The binder covers a mostly greasy patch of a DUF6686 family protein from the bacterium Fulvivirga: one strand near the start of the chain, the last long helix, and the glycine-containing loop that follows it. The target sequence used here may be one domain of the full protein. The binder is an antibody Fv, a heavy and a light variable domain, marked H: and L:. Residues are counted straight along each chain shown, not by an antibody scheme.

Target sequence: MNCNIETLIVTKNGAITQCRDCQRIGFTFKNLLIGFDPDQFVGFGRFLSRINFEKHCIRHSAKPPYLIINTCHHDIQFALFREEFEEFRDMAQQAKLMLEVLGILGPC

Starting binder sequence: VH: QVQLVESGGGLVKPGGSLRLSCAASGFTISNAVMNWVRQAPGKGLEWVGRIYSKGRKYTTDHAAPVKGRFAISRDDSENTLYLQMNSLKTEDTAVYYCTTLLRGYDGKKPTVVDVWGQGTMVTVSS VL: DIQMTQSPSSLSASVGDRVTITCRAGQSIEKLLNWYQQKPGKAPKLLIYAASILLSGVPSRFSGSGSGTDFTLTISSLQREDFATYYCQQFSGLYSFGGGTKVEIK

Folding the sequences together gives this model.
């Protein structure tokens, strides 16, 4: 039940945390929290880093372009404007980097 | 106030053994990756090895020059890191530091806190 | 293991000078590099982690840059307290340090 939660990154719209007891990573963005195992989190960050917003965004005449990011639940997706996507991607990259600096990413 | 203190250094003959201790205070080592770093007199820093926390099953890695001769262990209940040094050679003569990086905060912003001991001198001489 | 080549091995400079120290990795280490300062008789002290992130409490005259194989530590205006030896350290795999750069005040 009790997790020793440590914060990896905090931004305007979210935070990424890790439970040191079970190693699960919580990624909160706006009002949504997604949990990851460490390997899933690293893979998700790599996926985000490969996205070209201009190439993959949805363009709609009434709204700014936005990008759909899938979650592990097929009925739940993020719809992110450019600045939101950049923050979202950068959060994942910085959290991964913090884990590497601390020496936490190692053999499972 | 976080602190690491090494002990157990001294003079030993080639082929001998020595066990170093590193006691932590002001924080618990249980979630930290712990490192040993050495520095021969007048020379640069050399990484010796590391031991991961319980969440990574206490796995260890060692630098090539000491692999098979040195063993890193920890006792989280005693908040202490150890370095067992066997088959010592004159080139093992150095100040030995224990060190880690901890999570910290600058206000609400996550950062890191580096922690180093003062070092303990190991002299390997006939 | 990843070789770190640090240059120069020593330099002399005056207070107020801009000082640049470089490290080159034998293979890409992305941004997985730290910079340490060590004064005589003391343990090393972390200045910069992850190539460019300044540790809290370190003066803003210190900066780091680089990614991949080439990295630079810059002191924009050298102060008397900056007399020390500086080391880069990679953490991409098994850790390793550069050979160090001794900075002497003229």
């Amino acid at each position: 039940m009790n997790c020793n939660i440590e914060t990896l990154i905090v931004t305007k719209n979210g935070a990424i945390t890790q439970c040191r007891d079970c190693q699960r990573i919580g990624f909160t963005f706006k009002n949504l929290l997604i949990g990851f195992d460490p390997d899933q989190f690293v893979g998700f960050g790599r996926f985000l880093s490969r996205i070209n917003f201009e190439k993959h965004c949805i363009r709609h005449s009434a709204k700014p372009p936005y990008l759909i990011i899938n979650t592990c639940h097929h009925d739940i997706q993020f719809a992110l404007f450019r600045e939101e996507f950049e923050e979202f991607r950068d959060m994942a990259q910085q959290a991964k980097l913090m884990l590497e600096v601390l020496g936490i990413l190692g053999p499972c | 106030q976080v602190q690491l203190v090494e002990s157990g250094g001294g003079l030993v003959k080639p082929g001998g053994s020595l066990r170093l201790s590193c006691a932590a205070s002001g924080f618990t080592i249980s979630n930290a990756v712990m490192n040993w770093v050495r520095q021969a007199p007048g020379k640069g820093l050399e990484w010796v090895g590391r031991i991961y926390s319980k969440g990574r099953k206490y796995t260890t890695d060692h630098a090539a020059p000491v692999k098979g001769r040195f063993a890193i262990s920890r006792d989280d209940s005693e908040n202490t890191l150890y370095l067992q040094m066997n088959s010592l050679k004159t080139e093992d003569t150095a100040v030995y530091y224990c060190t880690t990086l901890l999570r910290g905060y600058d206000g609400k912003k996550p950062t890191v806190v580096d922690v180093w001991g003062q070092g303990t001198m190991v002299t390997v001489s006939s | 293991d990843i070789q770190m080549t640090q240059s120069p091995s020593s330099l002399s400079a005056s207070v107020g000078d801009r000082v640049t120290i470089t490290c080159r990795a034998g293979q890409s280490i992305e941004k997985l590099l730290n910079w340490y300062q060590q004064k005589p008789g003391k343990a090393p002290k972390l200045l910069i982690y992850a190539a460019s992130i300044l540790l809290s409490g370190v003066p803003s005259r210190f900066s780091g840059s680089g990614s991949g194989t080439d990295f630079t530590l810059t002191i924009s205006s050298l102060q008397r307290e900056d007399f020390a030896t500086y080391y880069c350290q990679q953490f991409s795999g098994l850790y390793s340090f550069g050979g160090g750069t001794k900075v002497e005040i003229k």

Structures and outcomes alike are computed: each result below is a predicted shift in binding, and nobody has measured it.

On the target, the strand runs from Ile5 to Val10, the helix contributes residues between Gln93 and Leu102, and the loop spans Gly103 to Pro107, with Arg20 at the edge. In the starting model, the heavy chain's third loop does much of the work. H:Leu101 rests against target Val101, H:Arg103 pairs its charge with target Glu6, H:Tyr105 and H:Pro110 line the strand, and H:Val112 meets target Met98. H:Val33, H:Tyr52 and H:Arg56 cover the loop. From the light chain, L:Tyr49, L:Ala50 and L:Phe91 lie along the helix, while L:Glu30 sits uncomfortably near target Glu100, acid beside acid. Each round tests its replacements on the parent sequence, the best design so far.

The round H:V33Q/L:L32F has a neutral predicted effect, so the parent sequence is unchanged. H:Val33 touches target Gly103, and Gln keeps that contact. L:Leu32 lies against target Glu100; Phe spreads further, reaching Lys96 and Leu97 as well. The wider aromatic surface brings no predicted gain in this pairing, and the contacts do not say why.

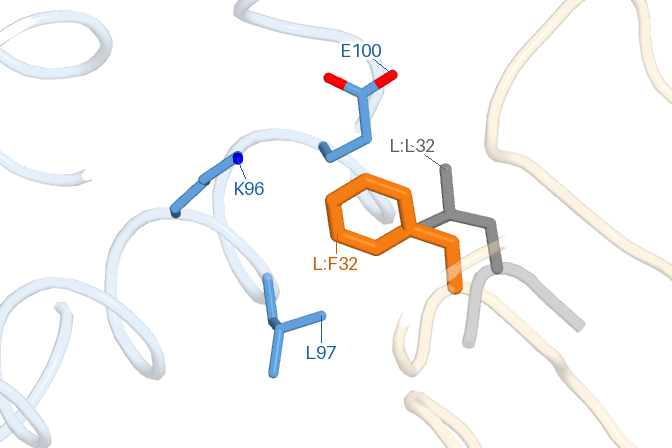
L:L32F beside target Lys96, Leu97 and Glu100, with the old side chain in gray, the new one in orange and the target's residues in blue. Only one of the repeated predictions is pictured each time, with dashes for its possible hydrogen bonds; only those that persist from model to model count as bonds in the text.

With H:R103F, the binder is far less likely to bind, by the model, and the replacement is dropped. H:Arg103 forms a salt bridge with target Glu6, a hydrogen bond with Gln18 and a contact with Leu102. The model cannot place Phe reliably, so its new contacts are unknown. A likely reason for the large drop is the lost charge pairing, which an uncharged ring cannot replace.

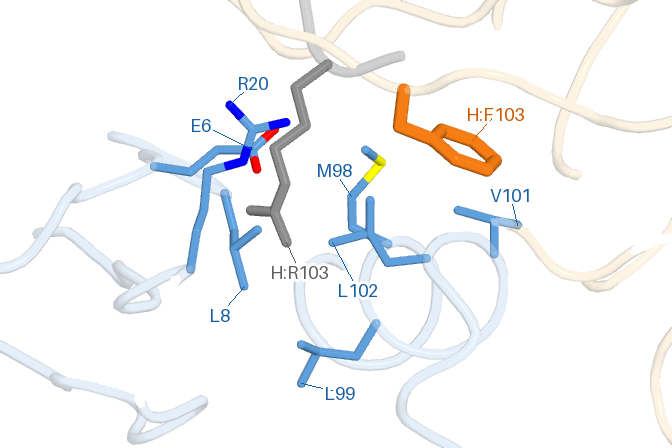
H:R103F, with target Glu6, Leu8, Arg20, Met98, Leu99, Val101 and Leu102 drawn.

H:L102D leaves the score about level, and the parent sequence stands. H:Leu102 only grazes target Leu102, whereas Asp forms a salt bridge with target Arg20. Meanwhile, neighboring H:Tyr105 loses its hydrogen bond to the backbone of Thr7. The new charge pair may simply be offset by that loss.

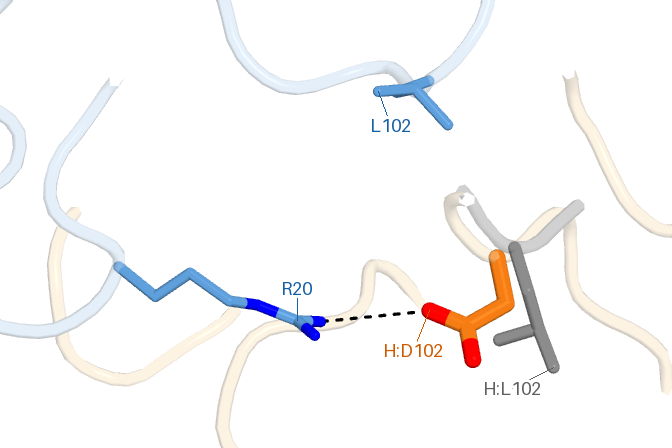
H:L102D near target Arg20 and Leu102.

For H:Y105V, the model sees no real difference, and Tyr stays. H:Tyr105 lies on target Thr7 and hydrogen-bonds to its backbone. Val is smaller, lacks the hydroxyl and makes no lasting contact, and H:Pro110 also lets go of Thr7 and Ile9. So much lost contact at so little predicted cost suggests that this edge of the strand contributes modestly.

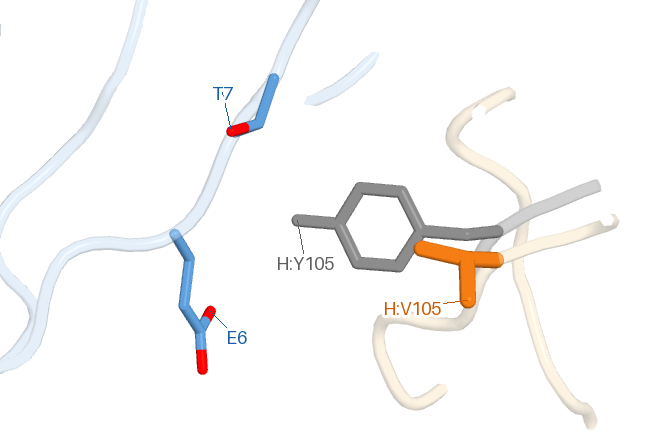
H:Y105V at the strand, showing target Glu6 and Thr7.

H:K108L comes out even with the parent sequence, which is kept. This residue sits at the rim, where Lys and Leu alike do no more than brush target Val10. Elsewhere, H:Asn31 leaves Arg20 and H:Tyr52 leaves Gly106. A side chain with so little to touch probably has little to change.

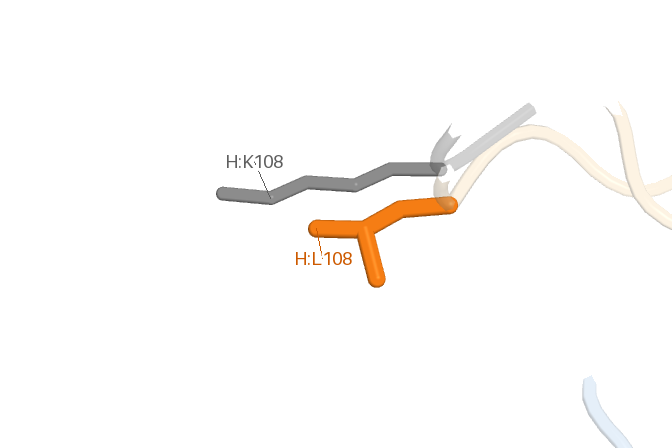
H:K108L at the rim of the interface, where no target residue is close enough to be drawn.

H:L101K/L:L32A is superior by the score, and both replacements enter the parent sequence. At H:101, Lys still lies against target Val101, as Leu did, presumably through the carbon-rich part of its chain. At L:32, Ala gives up the contact with Glu100 and just reaches Leu97, while L:Phe91 now touches Leu97 too. H:Asn31 and H:Tyr52 lose contacts with Arg20 and Gly106. Since the two changes arrive together, the gain cannot be assigned to either.

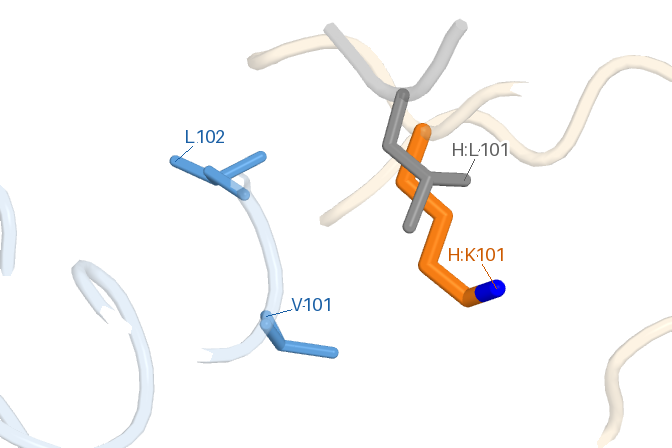
H:L101K alongside target Val101 and Leu102.

H:L102D, now tested beside H:Lys101, again has a predicted effect close to nil and is not carried forward. Here Asp only skims target Leu102, as Leu does, and no salt bridge with Arg20 appears. H:Tyr105 loses both its contact and its hydrogen bond at Thr7, and H:Pro110 moves off Ile9. The contacts alone would suggest a penalty, so they do not explain the level score.

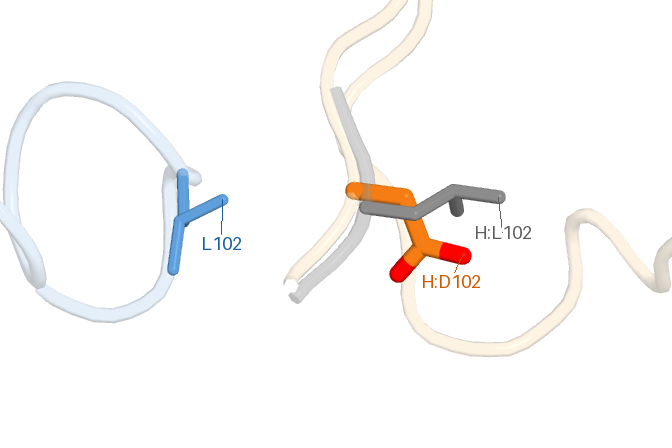
H:L102D with target Leu102, in the background that carries H:Lys101.

For H:V33N, the predicted effect is negative, and Val remains. Asn keeps the contact with target Gly103 and adds hydrogen bonds to the backbone of Leu102 and Gly103, while H:Arg50 reaches Pro107. Against that, H:Tyr105 leaves Thr7 and L:Tyr49 leaves Val101. The new polar contacts apparently do not repay those losses.

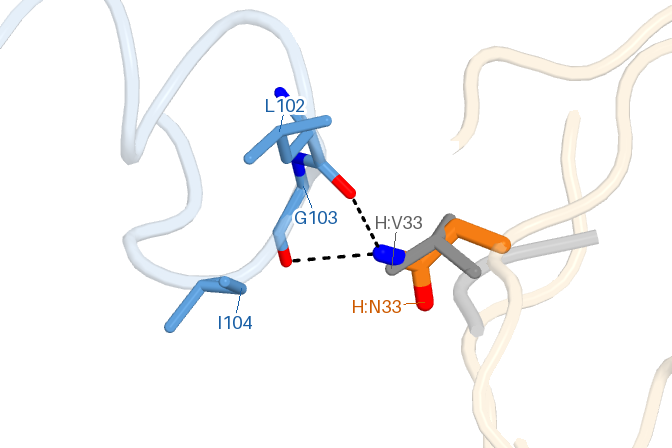
H:V33N facing target Leu102, Gly103 and Ile104.

H:Y52L/L:F91K is far inferior by the score, and neither replacement is kept. H:Tyr52 is already only loosely placed over Gly103, Gly106 and Pro107, and Leu retains just a light touch on Gly103. L:Phe91 covers target Leu97, Glu100 and Val101; Lys holds on to Val101, with a hydrogen bond to its backbone, but gives up the other two. Trading an aromatic ring for a charged chain on this greasy helix face is a plausible cause, though the pair is not separated.

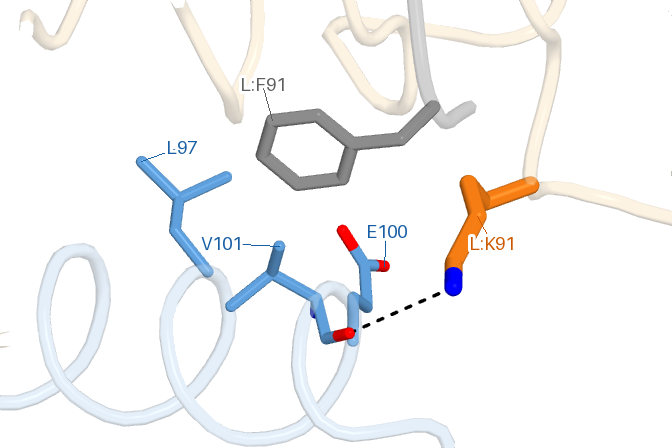
L:F91K against target Leu97, Glu100 and Val101.

L:Y49T makes the binder less likely to bind, by the model, so Tyr is retained. L:Tyr49 spans target Met98 and Val101, and the shorter Thr reaches only Val101. H:Arg103 gains a contact with Gln18 and H:Val112 one with Val101, yet the score still falls. The lost aromatic surface over Met98 is the likeliest reason.

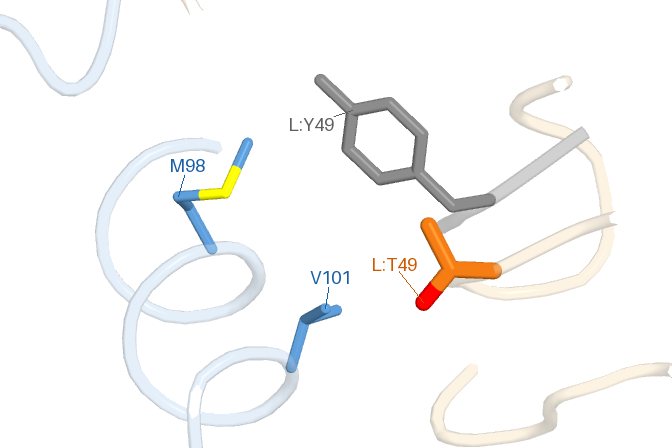
L:Y49T over target Met98 and Val101.

H:V112Y is inferior by the score, and Val keeps its place. H:Val112 touches target Met98; Tyr touches Met98, Val101 and Leu102. At the same time, L:Tyr49 comes away from Val101 and L:Phe91 from Glu100. The bulkier ring probably crowds out light-chain contacts while making its own.

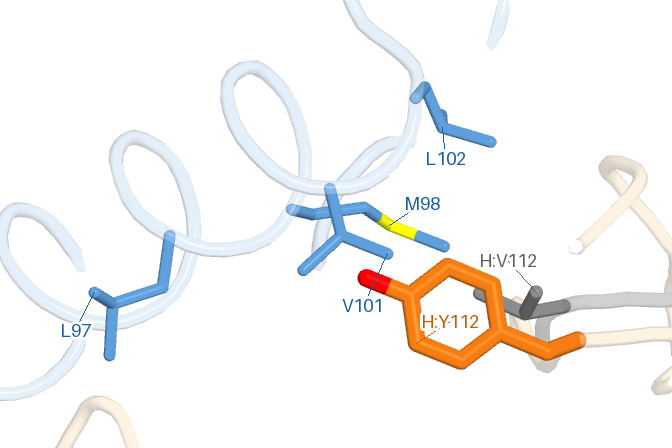
H:V112Y among target Leu97, Met98, Val101 and Leu102.

With H:V33Q on its own, the predicted effect is positive, and Gln joins the parent sequence. Like Val, it rests on target Gly103, and H:Arg56 now also settles on Gly106. That is a small change, which accounts for the gain only in part. The same replacement was neutral when it came with L:L32F on the starting design, so its value may depend on its surroundings.

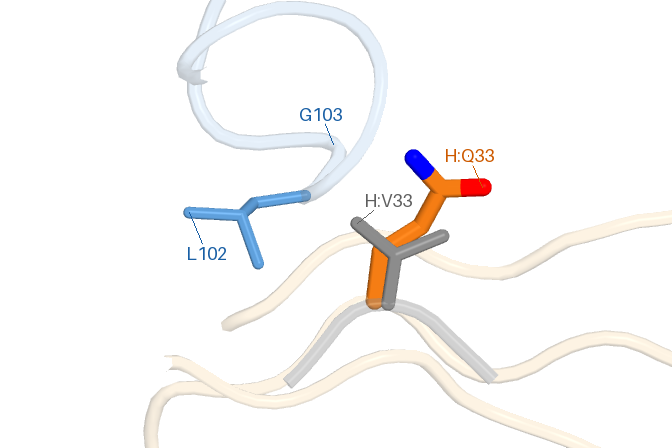
H:V33Q by target Leu102 and Gly103.

H:N31D/L:F91Y scores on a par with the parent sequence, which does not change. At H:31, Asp grazes target Arg20 no more closely than Asn does. At L:91, Tyr stays on Glu100 and Val101 and swaps its contact with Leu97 for a hydrogen bond to that residue's backbone. H:Tyr105 loses its hold on Thr7 and H:Pro110 its contact with Ile9, while H:Val112 gains Leu102. Gains and losses seem to cancel.

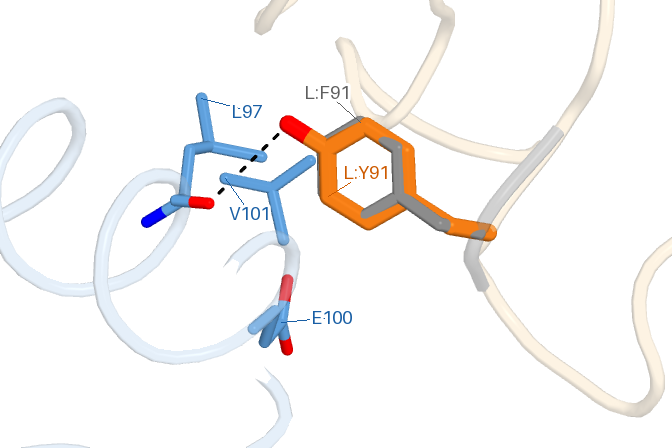
L:F91Y with target Leu97, Glu100 and Val101.

H:R103F, retested in the updated background, is predicted to be roughly neutral, and Arg stays. In this parent, H:Arg103 touches Glu6 and Leu102 and hydrogen-bonds to Gln18, but the model shows no salt bridge, and target Arg20 sits close by with the same charge. Phe is now clearly placed, against Glu6, Leu8, Met98, Leu102 and Ile104. With the salt bridge already absent, losing Arg's charge may cost less than it did on the starting design.

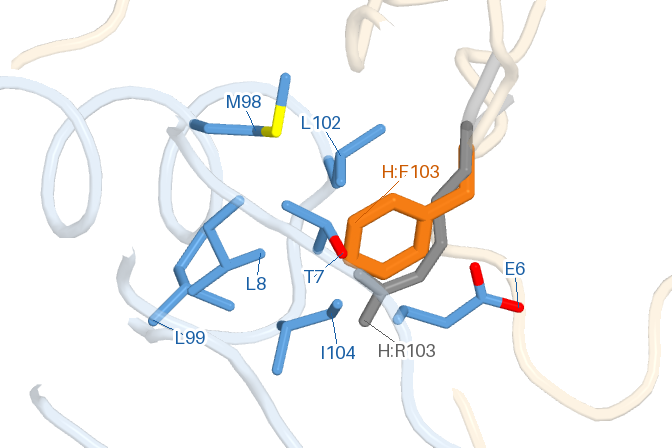
H:R103F in the updated background, with target Glu6, Thr7, Leu8, Met98, Leu99, Leu102 and Ile104.

H:R103H is more likely to bind, by the model, and His is carried forward. It keeps the contacts with target Glu6 and Leu102, adds Thr7 and hydrogen-bonds to the Thr7 backbone, though the bond to Gln18 goes. H:Tyr105 gains a hydrogen bond to Thr7, and H:Val112 shifts from Met98 to Leu102. His is smaller and less strongly charged than Arg, which may ease the clash of charge with Arg20 while keeping a polar contact.

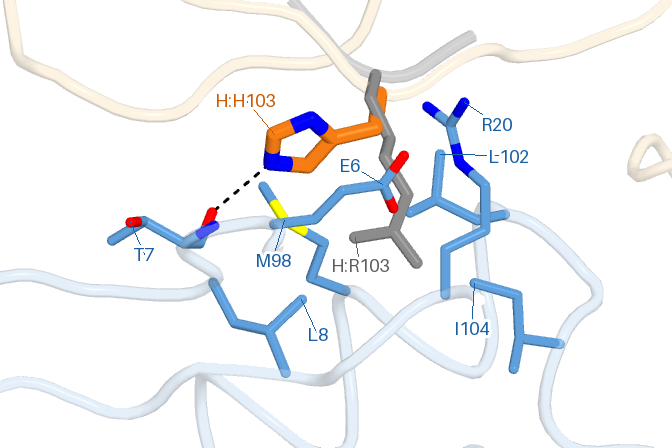
H:R103H near target Glu6, Thr7, Leu8, Arg20, Met98, Leu102 and Ile104.

H:K101W brings no clear predicted change, and Lys is kept. Trp covers target Val101, as Lys does, and extends to Leu102, while H:Val112 picks up Met98 and Val101. The added contacts do not explain why the score fails to rise.

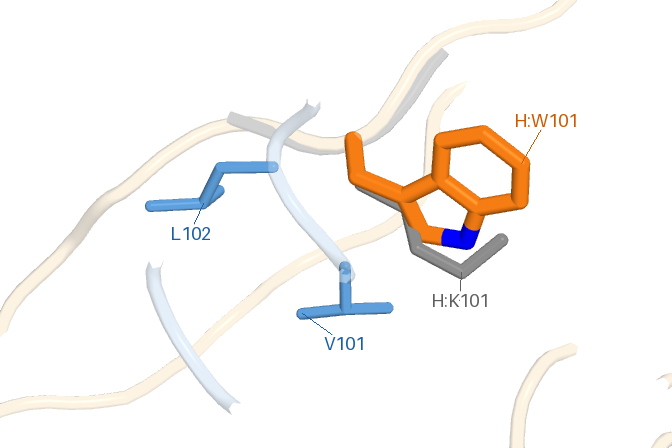
H:K101W against target Val101 and Leu102.

The best design is therefore the starting one with H:V33Q, H:L101K, H:R103H and L:L32A, and its predicted gain over the start is large. Its modelled interface is confident, and L:Glu30 now forms a salt bridge with target Lys96.

Best binder sequence: VH: QVQLVESGGGLVKPGGSLRLSCAASGFTISNAQMNWVRQAPGKGLEWVGRIYSKGRKYTTDHAAPVKGRFAISRDDSENTLYLQMNSLKTEDTAVYYCTTKLHGYDGKKPTVVDVWGQGTMVTVSS VL: DIQMTQSPSSLSASVGDRVTITCRAGQSIEKALNWYQQKPGKAPKLLIYAASILLSGVPSRFSGSGSGTDFTLTISSLQREDFATYYCQQFSGLYSFGGGTKVEIK

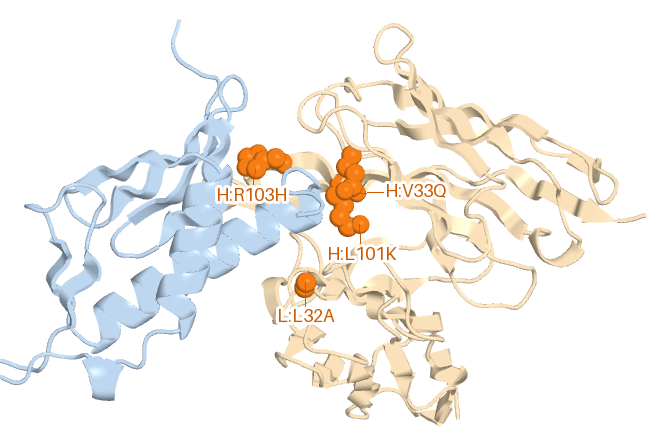
The whole complex, target in pale blue and binder in pale orange, with the side chains that differ from the starting design as orange spheres.

What the predictions favor is a binder that lays aromatic and compact greasy side chains on the target's helix and places polar ones at its edges. Along Leu97, Met98 and Val101, L:49 favors Tyr over Thr. L:91 appears to want an aromatic ring: Tyr is tolerated alongside H:N31D, while Lys belongs to a pair that does far worse. H:112 favors compact Val, and a larger ring there is best avoided. Beside Gly103, H:33 favors Gln in the later background, whereas Asn scores worse than Val despite its extra hydrogen bonds. Near Glu6 and Thr7, H:103 favors His; Phe ranges from very poor to neutral depending on the background. Lys at H:101 and Ala at L:32 are favored only as a pair, and Trp at H:101 adds nothing clear. H:102, H:105 and H:108 tolerate the replacements tried, so they look like weaker levers. The broader caution is that new contacts alone do not promise a better score, particularly when neighboring side chains lose theirs.